Student: The target is the tail terminator: MFAYHAQVVRDWLDENMPVRVSTDVPKTRPAQLITIDSAPISSGYSGAKARVLARRRLIIYSWGANELDAYNLIEQTREWLLKLPGKGRGVHAVDIAGEPARRDDIESETRRFVMTVDVVMRSNP

The starting antibody Fv, with heavy (HC) and light (LC) chains each numbered sequentially, is: VH: QVQLVQSGAEVKKPGASVKVSCKASGYTSTFDFMHWVRQAPGQGLEWMGYIYPATGATKYNEKFRGKATMTSDTSASTAYMELSSLRSDDTAVYYCARSGVVNPEMGYWGQGTTVTVSS VL: DIVMTQSPSTLSASVGDRVTITCKASQDIYGFIAWYQQKPGKAPKLLISDVTTLQSGVPSRFSGSGSGTEFTLTISSLQPDDFATYFCQQRHKQIYTFGQGTKLEIK

The predicted pose of the binder on its target:
Amino acid sequence: MFAYHAQVVRDWLDENMPVRVSTDVPKTRPAQLITIDSAPISSGYSGAKARVLARRRLIIYSWGANELDAYNLIEQTREWLLKLPGKGRGVHAVDIAGEPARRDDIESETRRFVMTVDVVMRSNP
Amino acid sequence: QVQLVQSGAEVKKPGASVKVSCKASGYTSTFDFMHWVRQAPGQGLEWMGYIYPATGATKYNEKFRGKATMTSDTSASTAYMELSSLRSDDTAVYYCARSGVVNPEMGYWGQGTTVTVSS
Amino acid sequence: DIVMTQSPSTLSASVGDRVTITCKASQDIYGFIAWYQQKPGKAPKLLISDVTTLQSGVPSRFSGSGSGTEFTLTISSLQPDDFATYFCQQRHKQIYTFGQGTKLEIK
């Protein structure tokens, strides 16, 4: 069985990042925040590999009061995600499928960056 | 080059409180942690906790929860650590030290502040 | 809580000696370890991060190794400037714990 990839990544980032990390957008949003959404992925493993490996996709946003804050957060997140494989969390690999790009939230005028990350989950024995 | 300059030595009576300051100068980032580390005379290093000045978030060594209070003034590039209900075994040198988020080792240290609690 | 146990507590050695200081963690710390040098009356100085990464300005005679729960600082040929106290420090889950220290003295 595969661990829930969004929760694994949320917990990893929460342990290592100085800001709130959430799998949804809180009603009362802090000035700096990391949010994690699951996204569908059309490609995966087949045959015997599919029993032990699964590729999952996450859409990760950094939220900041200004552009530099949001950019520093997403780049720090990227660095910590690249450290995640081999840490006893059921993650075999991390691929940056979409590098950080600015994607401001128009309605709140909040500075935001987005990154697409693929995680290769390994099944529990 | 980041430099950390701490406030001067303090002599206090038991039961009093003390507030130590640590001012950063040179190029600085709001995304750095400020740590406080204690060293009693002739003893080793003891991590007390950190503050992340950009958000005010703190994390404490449980030994110091309720004893130490860490704050910051981002506009002054200054972090503070306040000890309450001082006892003679609080006599020590208190260091501030700075680390980054992705390089979280303490690469820059203040000169230390000696706090003496005379019984 | 993660406990870091250094050995030896005191080490006597001569200039030119190869010395080794060991640090053991009470659980896996995934290489989140650093080494510091401290001379009397001075703040600690970061020597090595992430098991093996030498900090800028640190002489190449300093090296680190280890994995899992056991880590080692090695000085390949002691110089007079190397007599100091050495601390290991772990930072798994953003909780920082120092070892007790190893005082390196002139024999």

Tutor: All structures and binding effects here are computed predictions, not laboratory measurements.

Student: HC F31 rests against target D69 and N72, and HC F33 against target P18. Does HC F31->Y + HC F33->T help or hurt?

Tutor: It hurts predicted binding badly, and no reliable pose emerges. Threonine may cover P18 less well than a ring does, but the two edits cannot be judged separately. We keep the starting design.

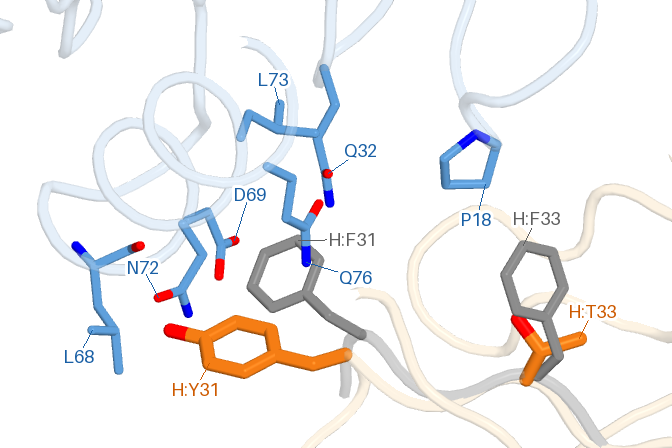
HC F31->Y + HC F33->T overlaid on the earlier pose near target P18, D69 and N72, with old side chains gray, new ones orange and target residues blue. Each close-up shows one of several predicted models, with close polar atoms joined by dashes; the text follows the consensus of the predictions, so the two can differ.

Student: LC H92 only grazes target R89. Would LC H92->Y be considered an affinity-maturing change?

Tutor: No, predicted affinity stays about flat. Tyrosine also just grazes R89, apparently adding little, so the running best is unchanged.

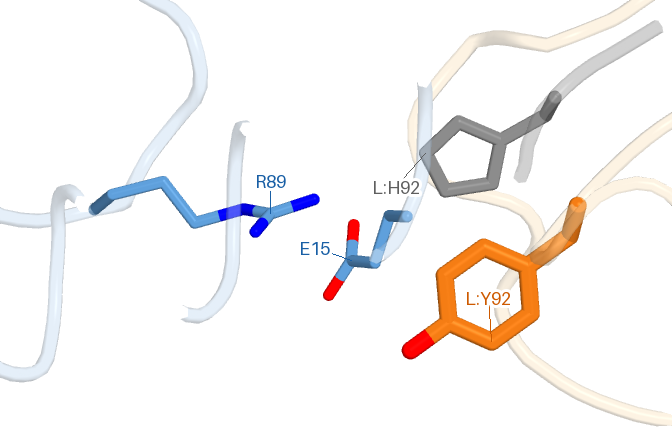
LC H92->Y beside target E15 and R89.

Student: LC Y30 has marginal contact with target K87. Should the LC Y30->F variant be considered a downgrade from the running best?

Tutor: No, it is essentially a lateral move in the predictions, and is not kept. Phenylalanine lies against target K87 and G88, with a backbone hydrogen bond to K87. The tyrosine hydroxyl seems dispensable.

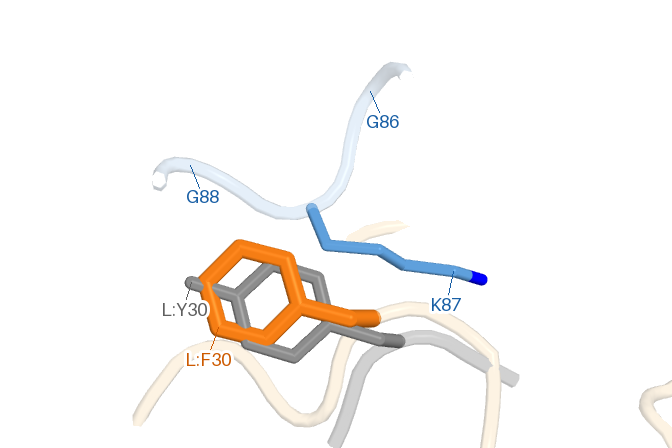
LC Y30->F beside target G86, K87 and G88.

Student: HC Y52 covers target P18. HC V102 contacts target Q76 and E79 and has a backbone hydrogen bond to K83. Any binding benefit from HC Y52->L + HC V102->I?

Tutor: None. The pair is a large predicted liability and is dropped. With no trustworthy pose, I cannot tell whether the lost ring, the bulkier isoleucine or both are responsible.

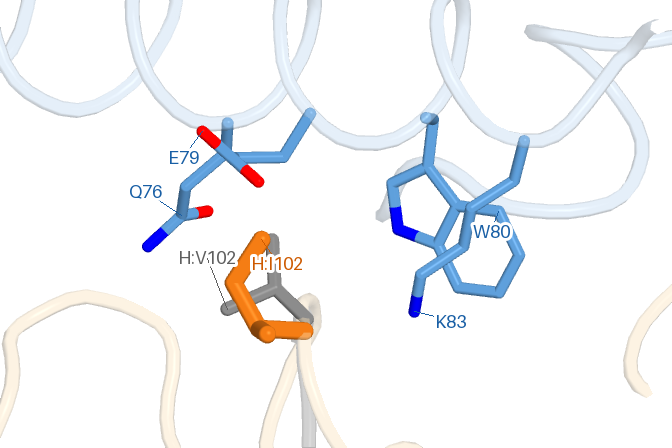
HC V102->I among target Q76, E79, W80 and K83.

Student: Returning to HC F31, against target D69 and N72, can the HC F31->N variant out-bind the running best?

Tutor: Yes, it is predicted to, and it becomes the running best. Asparagine only brushes target N72 and Q76, and LC Q94 loses its hydrogen bond to the backbone of target E15, so the contacts don't explain the gain. Perhaps this polar patch accommodates a small amide more easily than a hydrophobic ring.

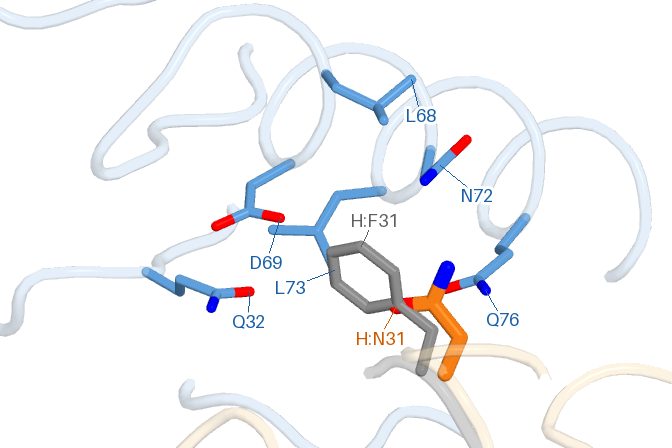
HC F31->N near target D69, N72 and Q76.

Student: HC A57 hardly reaches target P18, and LC R91 skims target N16 and W80. Is the HC A57->H + LC R91->F variant worse at binding than the running best?

Tutor: No, it is modelled as better, and both edits carry forward. HC H57 settles against P18, LC F91 has no consistent target contact, and LC Y30 gains contact with target G88. Histidine may help enclose the proline, while phenylalanine may support the binder's loops, but neither edit is tested alone.

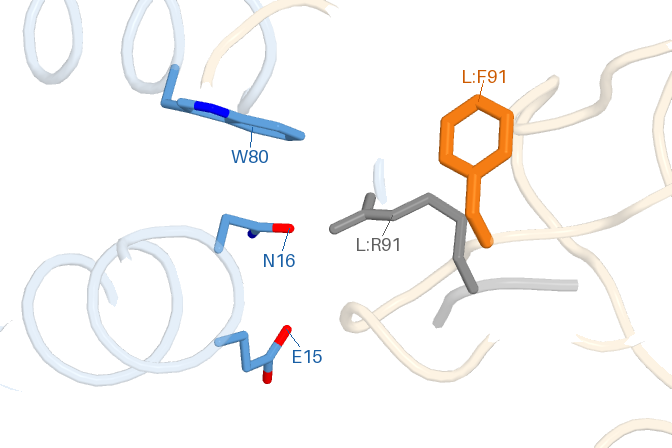
LC R91->F near target E15, N16 and W80.

Student: HC P104 sits against target W80. LC K93 touches target E15, close to the target's similarly charged R89. Does HC P104->L + LC K93->E help or hurt?

Tutor: It hurts in the predictions, so neither edit stays. Leucine still meets W80, and glutamate forms a salt bridge with R89 but lies against negatively charged E15. HC V101 loses contact with target M17, and HC V102 its hydrogen bond to target K83. Removing proline may loosen that loop, while the charge reversal seems to trade one repulsion for another.

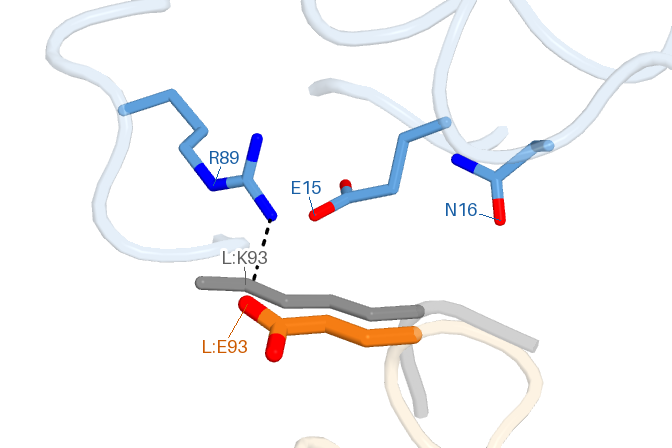
LC K93->E near target E15, N16 and R89.

Student: LC H92 still only grazes target R89. In the present running best, would LC H92->Y count as affinity-maturing?

Tutor: Yes, it matures predicted affinity and is kept. Tyrosine now hydrogen-bonds to R89. The same edit is neutral in the starting design, so the intervening edits, perhaps the neighboring LC F91, probably position it differently. An edit's value can depend on its surroundings.

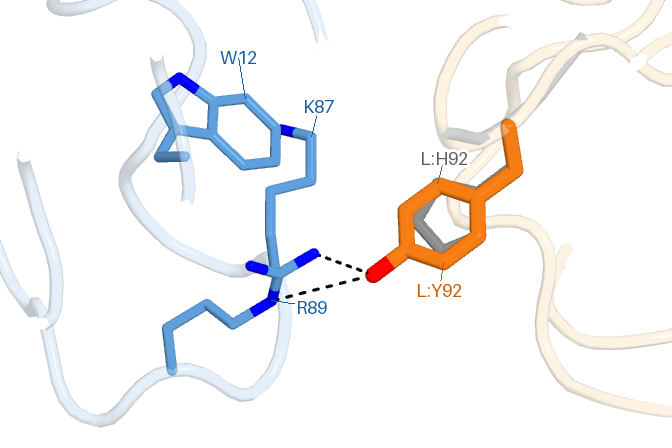
LC H92->Y beside target W12, K87 and R89.

Student: LC Y30 lies along target K87 and G88. Is the LC Y30->N variant a downgrade from the running best?

Tutor: Yes, a computed downgrade, so tyrosine stays. Asparagine hydrogen-bonds to target R89 but gives up that packing. LC F32 also loses contact with K87, and HC H57 with target P18, although LC K93 is no longer close to R89. A ring's broad surface seems worth more here than the new bond.

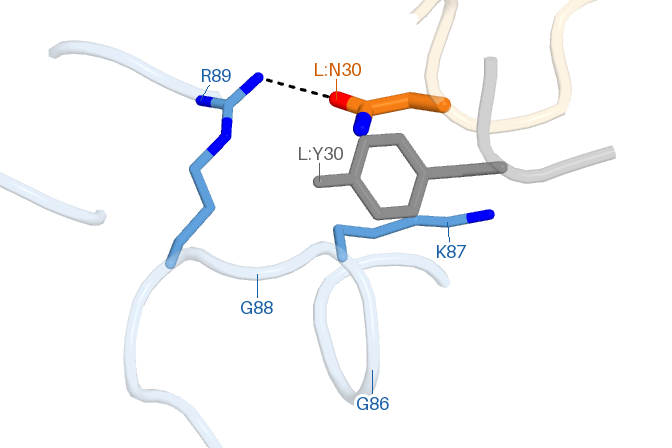
LC Y30->N beside target K87, G88 and R89.

Student: LC F32 nestles against target W12, W80 and K87, and LC Y92 hydrogen-bonds to target R89. Any binding benefit from LC F32->S + LC Y92->F?

Tutor: None. It's a severe predicted liability and is discarded. Serine makes no lasting contact, LC F92 merely skims W12, K87 and R89, and HC P104 loses W80. Serine is probably too small to cover the tryptophans, and phenylalanine lacks the hydroxyl for bonding to R89. Their shares of the loss are unknown.

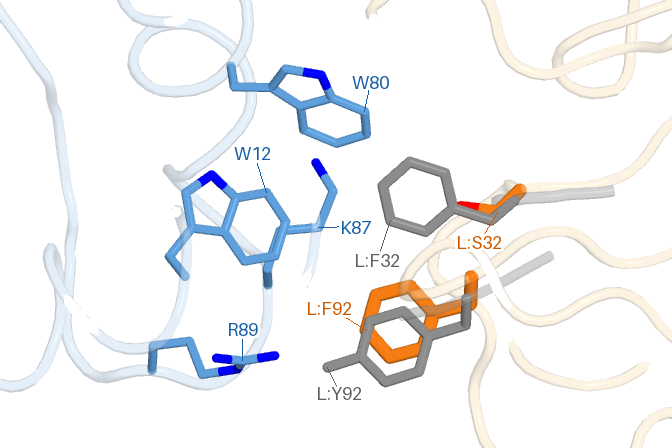
LC F32->S + LC Y92->F among target W12, W80, K87 and R89.

Student: With HC P104 on target W80, and LC K93 on target E15 near R89, can the HC P104->F + LC K93->R variant out-bind the running best?

Tutor: No, it is predicted to fall far short. Phenylalanine keeps contact with W80, and arginine forms a salt bridge with E15 while remaining near R89. However, HC V101 loses target P18, and HC V102 loses target Q76 and its bond to K83. Both variants replacing the proline lose that bond, suggesting that its rigidity shapes the loop, though both also edit LC K93.

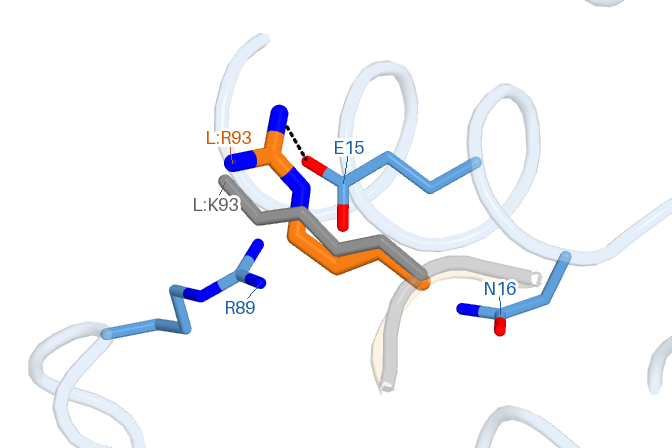
LC K93->R near target E15, N16 and R89.

Student: HC V101 fits against target M17, P18 and Q76, with a backbone hydrogen bond to W80. LC Q94 touches target N16 and hydrogen-bonds to its backbone. Is the HC V101->W + LC Q94->N variant worse at binding than the running best?

Tutor: Yes, it is expected to be far worse, and cannot be placed reliably. Tryptophan may overfill the valine's site, and the shorter asparagine may not reach N16. Neither is kept.

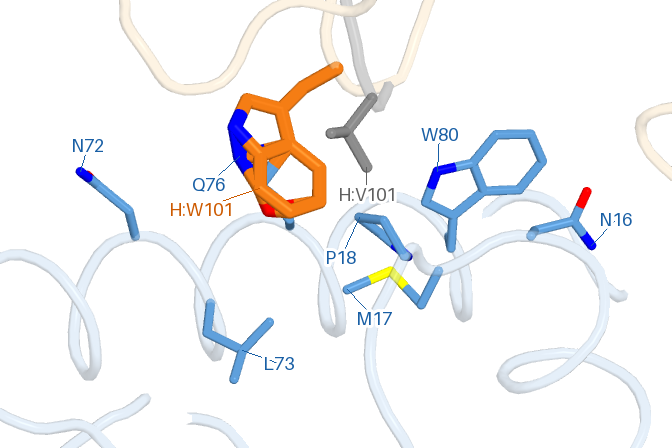
HC V101->W among target M17, P18, Q76 and W80.

Student: HC V102 meets target Q76 and E79, with its backbone bond to K83. Does HC V102->Y help or hurt?

Tutor: It hurts modelled binding greatly, so valine stays. Tyrosine preserves those contacts, but neighboring HC V101 loses target P18. The larger side chain may displace the loop, although that visible change is small for so large a drop.

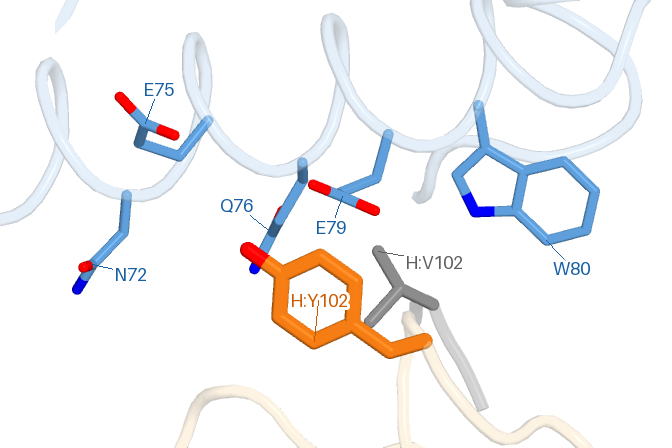
HC V102->Y near target Q76, E79 and W80.

Student: Given the hydrogen bond from LC Y92 to target R89, would LC Y92->I mature affinity?

Tutor: No, it erodes predicted affinity and is dropped. Isoleucine finds no stable target contact, presumably because it has neither tyrosine's reach nor its hydroxyl.

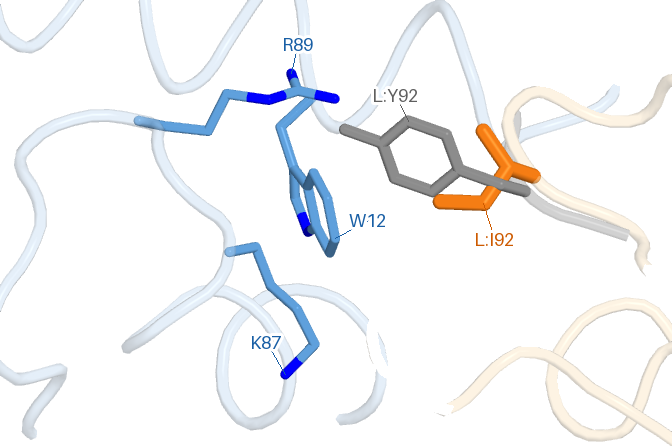
LC Y92->I beside target W12, K87 and R89.

Student: LC Y30 still covers target K87 and G88. Should we consider the LC Y30->S variant a downgrade?

Tutor: Yes, a predicted downgrade. Serine has a backbone hydrogen bond to K87, and LC K93 gains a salt bridge with target E15, but the ring's packing disappears and LC F32 loses K87. As with asparagine, new polar contacts apparently fail to replace the ring. Tyrosine remains.

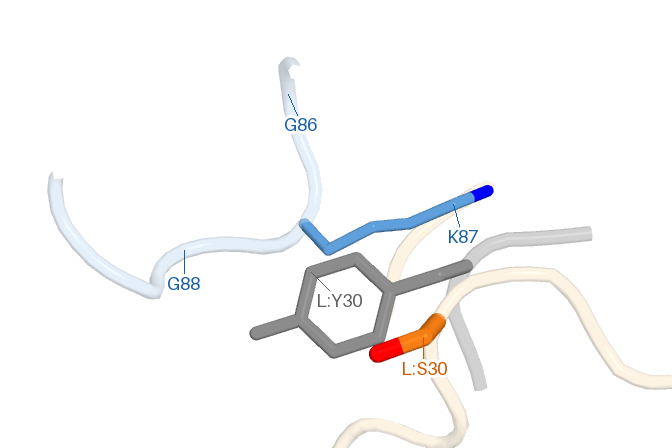
LC Y30->S beside target G86, K87 and G88.

Student: HC V101 contacts target M17, P18, Q76 and W80, while LC Y30 contacts target K87 and G88. Any binding benefit from HC V101->Q + LC Y30->E?

Tutor: None. It's a major computed liability, without a dependable pose, and is set aside. Both edits put polar groups where hydrophobic surfaces pack, so either could be responsible.

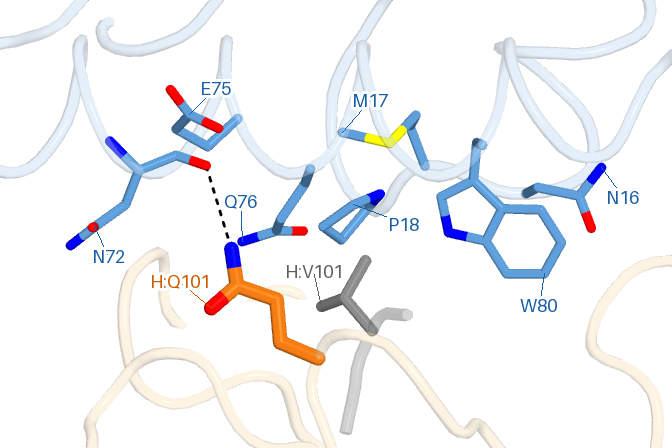
HC V101->Q among target M17, P18, Q76 and W80.

Student: HC N31 brushes target N72 and Q76, and LC Q94 rests on target N16, bonding to its backbone. Can the HC N31->D + LC Q94->L variant out-bind the running best?

Tutor: No, it falls short in the predictions. Aspartate gains a hydrogen bond to Q76, while leucine touches N16 without bonding to it. Losing glutamine's bond may outweigh the gain, or aspartate's charge may carry its own cost.

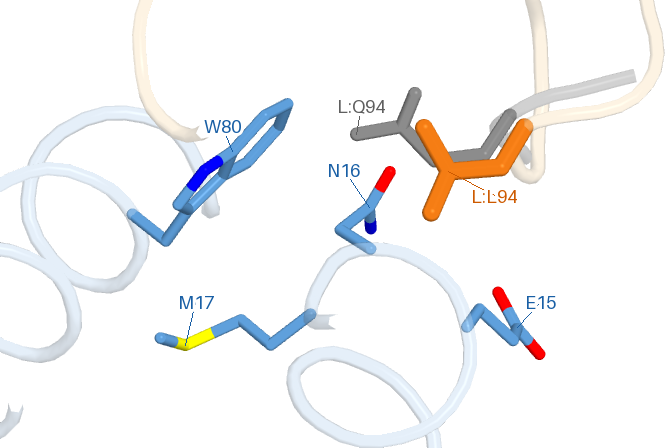
LC Q94->L near target E15, N16, M17 and W80.

Student: Which design is best overall?

Tutor: The one carrying HC F31->N + HC A57->H + LC R91->F + LC H92->Y. It is predicted to bind far better than the start, with moderate confidence in its interface: VH: QVQLVQSGAEVKKPGASVKVSCKASGYTSTNDFMHWVRQAPGQGLEWMGYIYPATGHTKYNEKFRGKATMTSDTSASTAYMELSSLRSDDTAVYYCARSGVVNPEMGYWGQGTTVTVSS VL: DIVMTQSPSTLSASVGDRVTITCKASQDIYGFIAWYQQKPGKAPKLLISDVTTLQSGVPSRFSGSGSGTEFTLTISSLQPDDFATYFCQQFYKQIYTFGQGTKLEIK

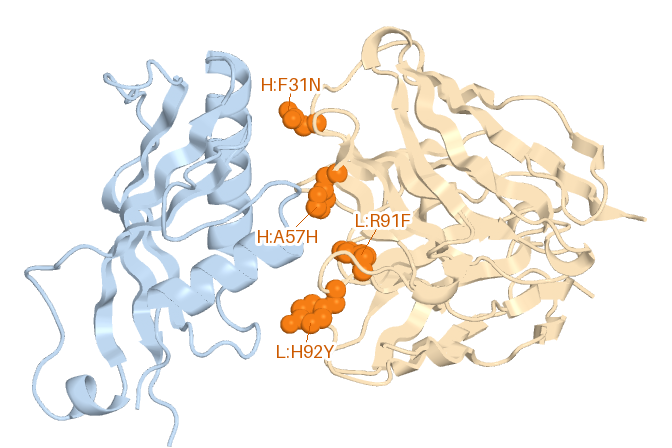
The final complex, with the target pale blue, the binder pale orange and side chains differing from the start as orange spheres.

Student: What does this target want from a binder?

Tutor: The predictions favor a compact hydrophobic loop, HC V101, V102 and P104, against the target helix spanning Q76 to K83, with backbone hydrogen bonds to W80 and K83. Around it they favor rings: HC F33, Y52 and H57 on target P18, LC F32 on target W12 and W80, and an aromatic at LC 30 along target K87 and G88.

The favored polar residues are asparagine at HC 31, glutamine at LC 94 for the backbone of target N16, and tyrosine at LC 92 for target R89, the last paying off only alongside the other retained edits.

They argue against bulk at HC 102, small polar residues at LC 30, and gaining a hydrogen bond or salt bridge at the expense of packing. Replacing HC V101, HC P104 or LC F32 also looks risky, though that evidence comes only from paired edits.